Minibinder variants against restriction endonuclease subunit S

The target was restriction endonuclease subunit S from Pseudomonadota, possibly just one domain of it. The site combined helices, loops and a little strand, with hydrophobic side chains lying among charged ones.

Target sequence: MNDQVKAKVWGVFVGERGDQLEAFNSKNGPFPPSPGVEGYIAIGWAGMGDLRMFKNNYSDYLEKFRILYPDEDGNERVLKTQANIPWNFAYSINDGDFVICPSSASGYLLIGNIVGDYENDFNNWISVAKTKTRADLMHLRRVKWITALSKDDPRYEKIHRIGQLTVVSPSLSAIDLINIINEDK

Starting binder, 69 residues: GRAERKFARLRDRVERLVEKMRRKRARGEEITPIDEDALRDLADHARFFARENGFSIEEVDELEARAYE

The binder faced the target mainly with helix 2. Its Ile34, Asp37, Ala38, Asp41 and Leu42 lay along the target helix bearing Lys64, Ile67 and Leu68, while its His45, Phe48 and Glu52 reached toward the largely looped stretch from target Phe122 to Met138. From binder helix 1, Lys6 met target Thr133 and Leu17 met target Ile67.

All structures and binding effects here were computed, not measured, and may be mistaken. Each variant was made from the running best, initially the starting design, and compared with it.

Variant 1. D41E was predicted to be strongly deleterious. Binder Asp41, in helix 2, had rested against target Gly49 and Lys64 and formed a salt bridge with the lysine. With glutamate, the binder could not be placed reliably on the target. Since the charge was unchanged, the extra methylene probably made the side chain too long for this spot.

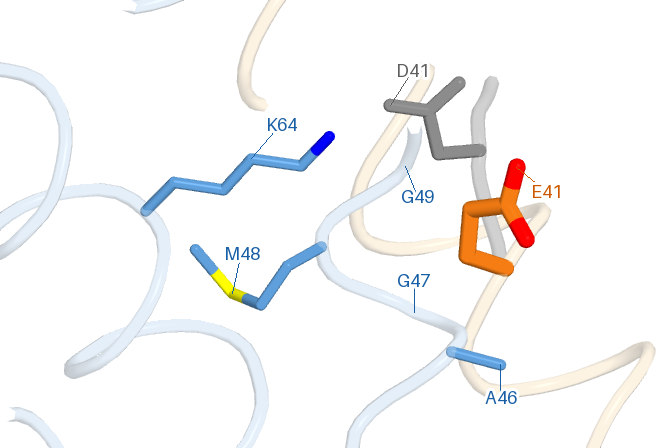
D41E near target Gly49 and Lys64, with the old side chain gray, the new one orange and target residues blue. Throughout, dashed lines are the polar contacts of just the one model drawn; the text goes by what most predictions agree on, which may be fewer bonds.

Variant 2. I34L with F48W came out far behind in the prediction. In binder helix 2, Ile34 had lain against target Asp60, Glu63 and Lys64, and Phe48 among target Phe122, Trp125, Ala135 and Met138. The variant gave no dependable complex. Leucine branches differently and tryptophan is bulkier, so either could have spoiled the fit, but neither was tested alone.

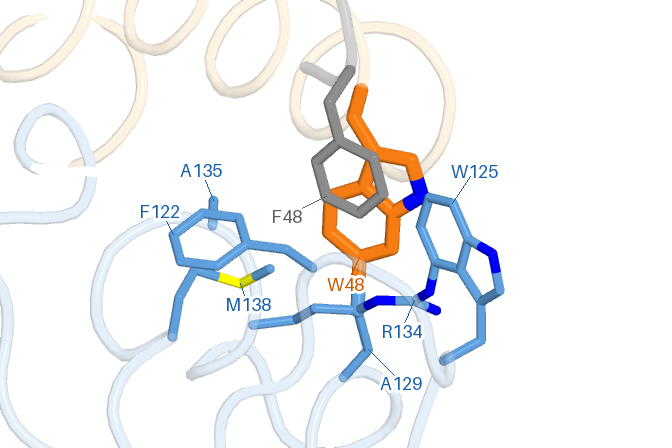
F48W among target Phe122, Trp125, Ala135 and Met138.

Variant 3. T32N made a much poorer predicted binder. Thr32, in the binder loop before helix 2, had no consistent target contact, so contacts did not explain why the binding mode became uncertain. The threonine may have helped set the start of the helix, though asparagine often caps helices well too.

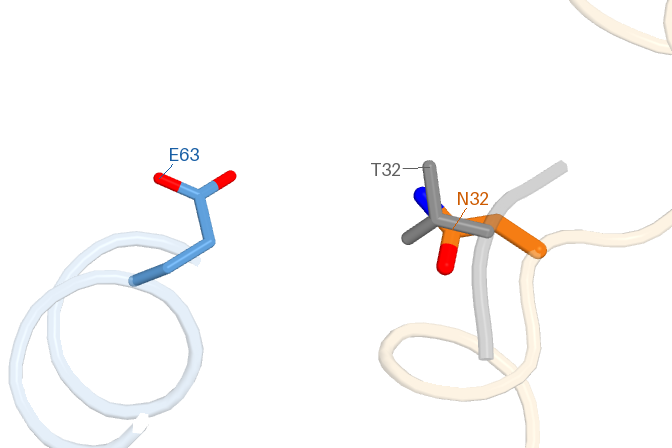
T32N shown with target Glu63.

Variant 4. Together, R13V and I34H were predicted to be highly deleterious. Arg13 of binder helix 1 had only grazed target Leu68 and Tyr69, whereas binder Ile34 had leaned on target Asp60, Glu63 and Lys64. No convincing arrangement emerged afterward. A polar imidazole may have suited the carbon portions of those side chains less well than isoleucine, but the two mutations could not be separated.

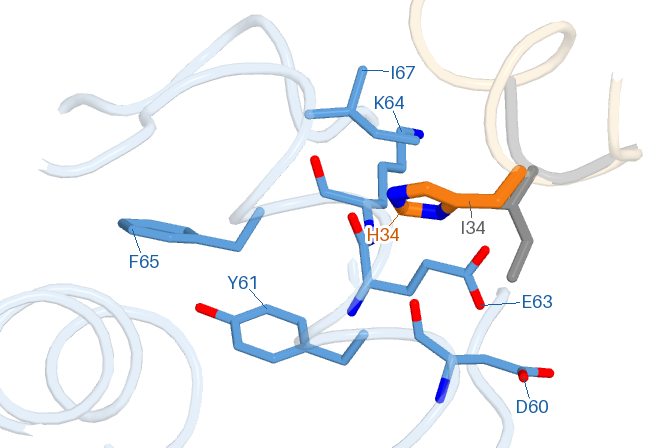
I34H overlaid on the earlier design's pose, near target Asp60, Glu63 and Lys64.

Variant 5. F48L fell far behind in the prediction. The ring of binder Phe48 had nestled against target Phe122, Trp125, Ala135 and Met138, and with leucine the binder's position was uncertain. Hydrophobicity alone was apparently insufficient: this patch seemed to favor the reach and flat face of a phenyl ring.

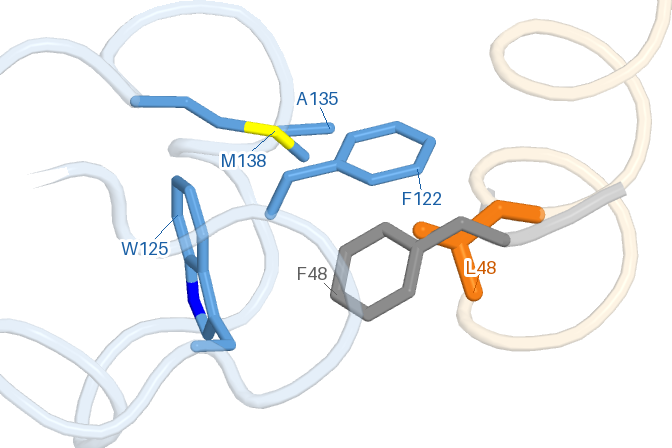
F48L beside target Phe122, Trp125, Ala135 and Met138.

Variant 6. D41Q was a far poorer predicted binder. Glutamine removed the charge that binder Asp41 had paired with target Lys64, and no trustworthy complex was modelled. Glutamate had kept that charge and also fared badly, so added length near target Gly49 was a plausible shared cause.

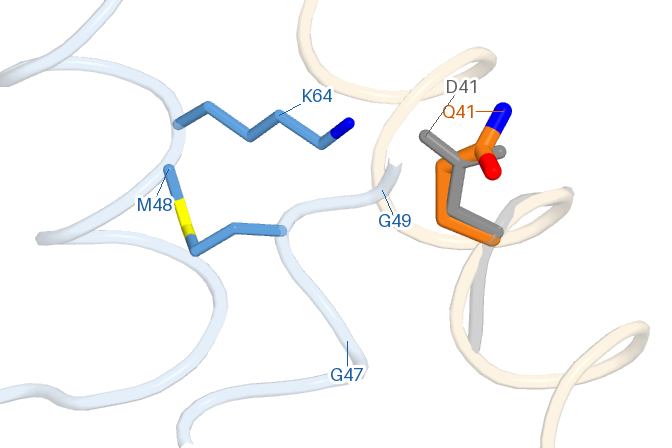
D41Q overlaid on the earlier design's pose, beside target Gly49 and Lys64.

Variant 7. The prediction put D44L far behind. Asp44, in binder helix 2, had merely brushed target Phe122, yet the leucine variant had no well-defined placement. Although leucine can pair well with an aromatic ring, it brought no benefit here, and so light an original contact did not explain the size of the loss.

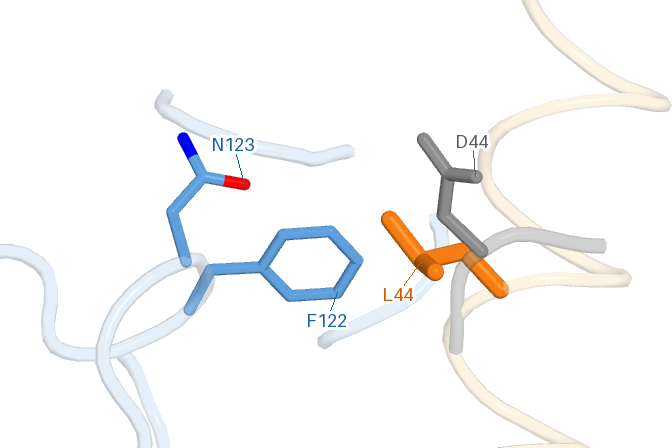
D44L beside target Phe122 and Asn123.

Variant 8. D37G was predicted to be severely deleterious. Asp37, in binder helix 2, had formed its own salt bridge with target Lys64, and the glycine variant could not be positioned with confidence. Glycine offers the lysine no side chain and tends to loosen helices; either effect could have contributed.

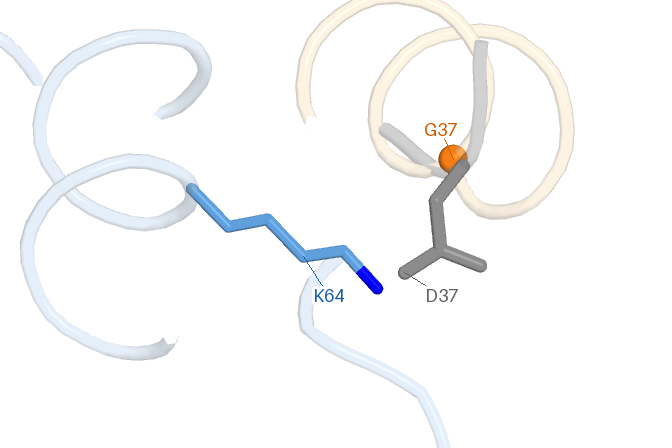
D37G overlaid on the earlier design's pose, with target Lys64.

Variant 9. D37Q also gave a much poorer predicted binder. The charge behind the salt bridge from binder Asp37 to target Lys64 was gone, and the binding mode was unresolved. Glutamine favors helices and can accept a hydrogen bond, but its long, flexible side chain may have been a poor geometric substitute.

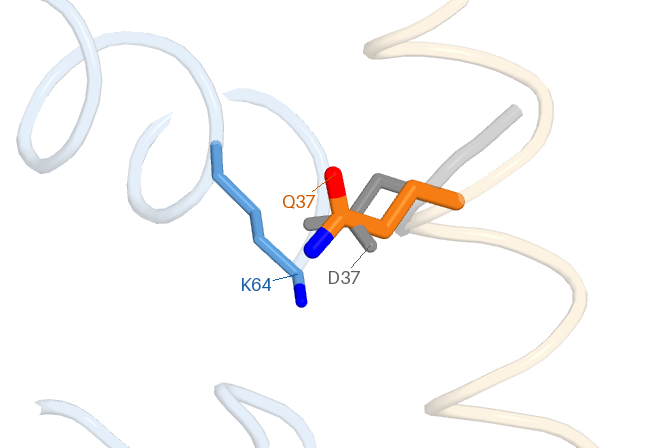
D37Q beside target Lys64.

Variant 10. D41E combined with H45L came out far behind in the prediction, leaving the starting design as the running best. Binder Asp41 had met target Gly49 and Lys64, and binder His45, a turn along, had touched target Ala46 and Asp136. No reliable complex remained. Because D41E alone had caused a large loss, this said little about H45L.

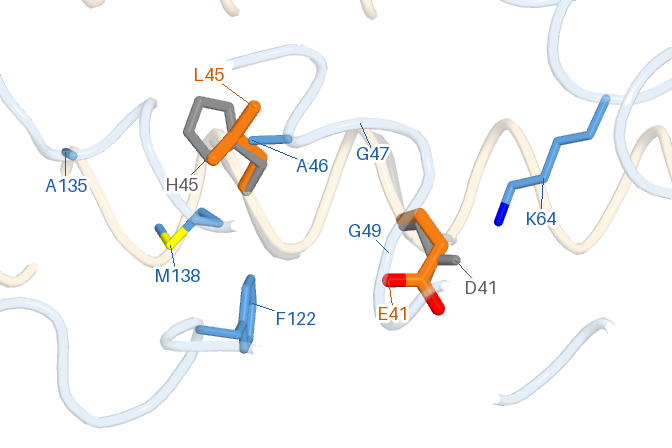
D41E and H45L overlaid on the earlier design's pose, with target Ala46, Gly49, Lys64 and Ala135.

Variant 11. R2E with D35E made a far better predicted binder, which became the running best. In binder helix 1, Arg2 had made no lasting contact, but Glu2 settled against target Thr133, as did binder Lys6. In helix 2, Asp35 had only skimmed target Ile67, while Glu35 packed against it. The longer side chain at 35 may have supplied reach, and the charge reversal at 2 may have suited a target loop carrying Lys132 and Arg134. Neither mutation could be credited alone.

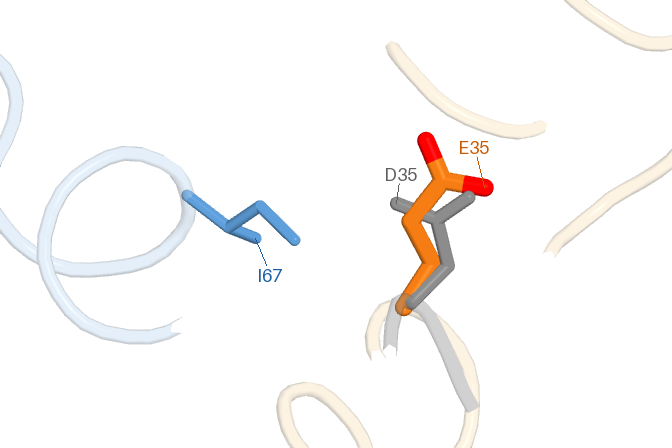
D35E beside target Ile67.

Variant 12. D37S was predicted to be beneficial and was carried forward. Binder Ser37 replaced the salt bridge to target Lys64 with a hydrogen bond, and a close approach between the positive charges of binder Lys6 and target Arg134 disappeared. Set beside glycine and glutamine, this suggested that a short polar side chain mattered more than charge, although those two had been tested without Glu2 and Glu35.

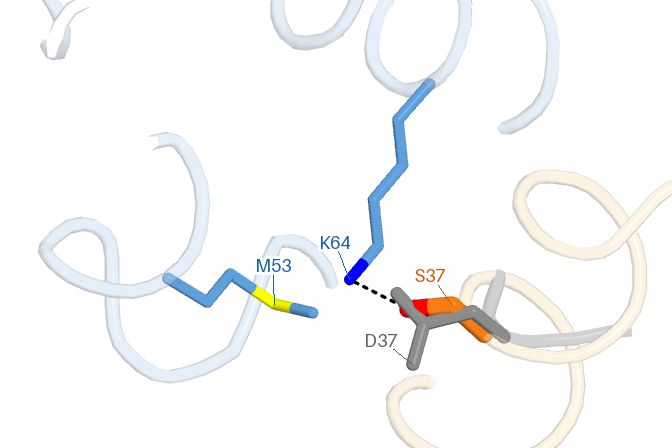
D37S with target Met53 and Lys64.

Variant 13. E52A came out ahead in the prediction and joined the running best. Glu52, late in binder helix 2, had made a backbone hydrogen bond to target Lys132; Ala52 only lightly touched target Val128 and Lys132. Binder Lys6 also returned close to target Arg134. These contacts did not explain the gain, though a small, helix-favoring residue may have fitted more easily beside the target loop.

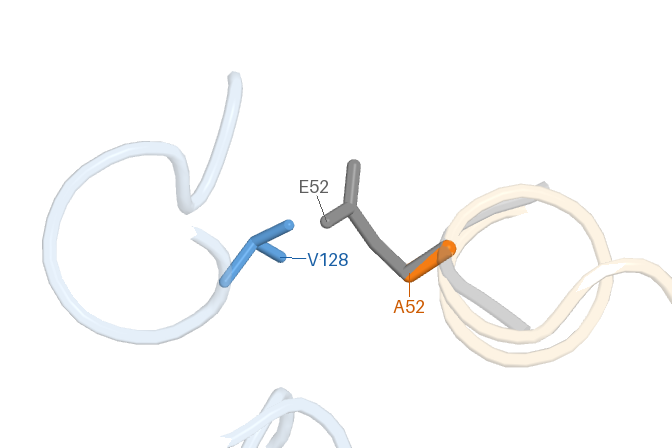
E52A beside target Val128.

Variant 14. D41E, now on the updated running best, was again predicted to be strongly deleterious. The contacts of binder Asp41 with target Gly49 and Lys64, salt bridge included, gave way to an uncertain placement. Gains elsewhere had apparently not made room for a longer acid.

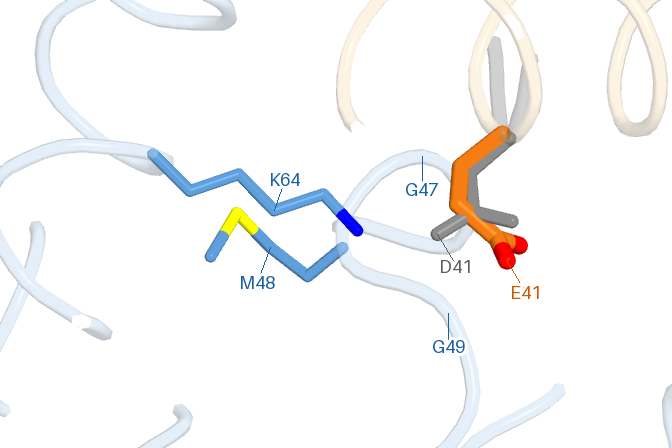
D41E with target Gly47, Met48, Gly49 and Lys64.

Variant 15. E35M was predicted to be roughly neutral, so the binder kept Glu35. Both side chains lay against target Ile67, suggesting that this contact depended on length and nonpolar surface more than on charge.

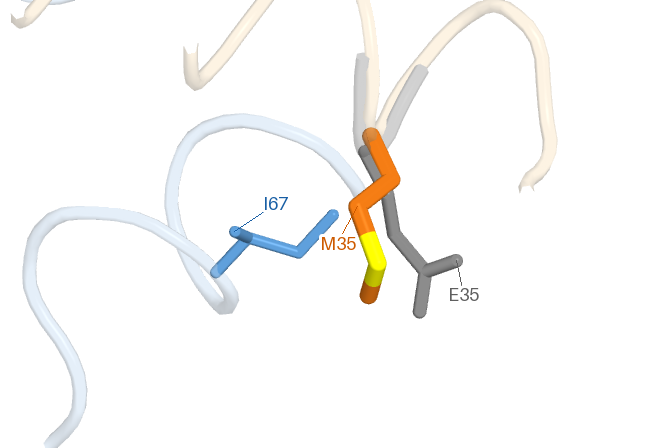
E35M beside target Ile67.

The best design overall was variant 13, carrying R2E, D35E, D37S and E52A. It was a far better predicted binder than the start, and its interface was modelled with confidence.

Final sequence: GEAERKFARLRDRVERLVEKMRRKRARGEEITPIEESALRDLADHARFFARANGFSIEEVDELEARAYE

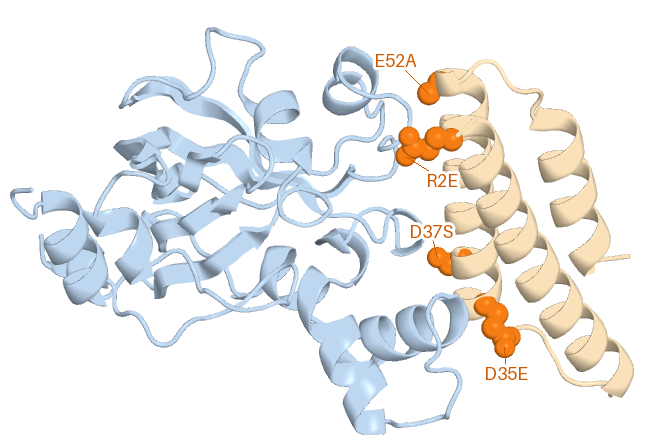
The final complex, with the target pale blue, the binder pale orange and side chains differing from the start as orange spheres.

Against this target, the predictions favored a helix spanning two patches. At target Lys64, they favored short polar partners: aspartate at binder position 41 for the salt bridge and serine at 37 for a hydrogen bond. Binder Leu17, Ile34, Ala38 and Leu42 supplied the surrounding nonpolar packing, and glutamate or methionine at 35 reached target Ile67.

At the other patch, the predictions favored phenylalanine at binder position 48, which ended up against target Asn123, Asn124, Val128, Ala135 and Met138, and alanine at 52. Binder His45 met target Ala46 and Asp136, while binder Glu2, Lys6, Phe49 and Asn53 lined the loop around target Lys132 and Thr133.

The binder changes to avoid, as predicted, were longer side chains at 41, glycine or glutamine at 37, leucine at 44 or 48, and asparagine at 32. Mutations at 13, 34 and 45, and tryptophan at 48, fell behind only in pairs, so their individual effects remained open.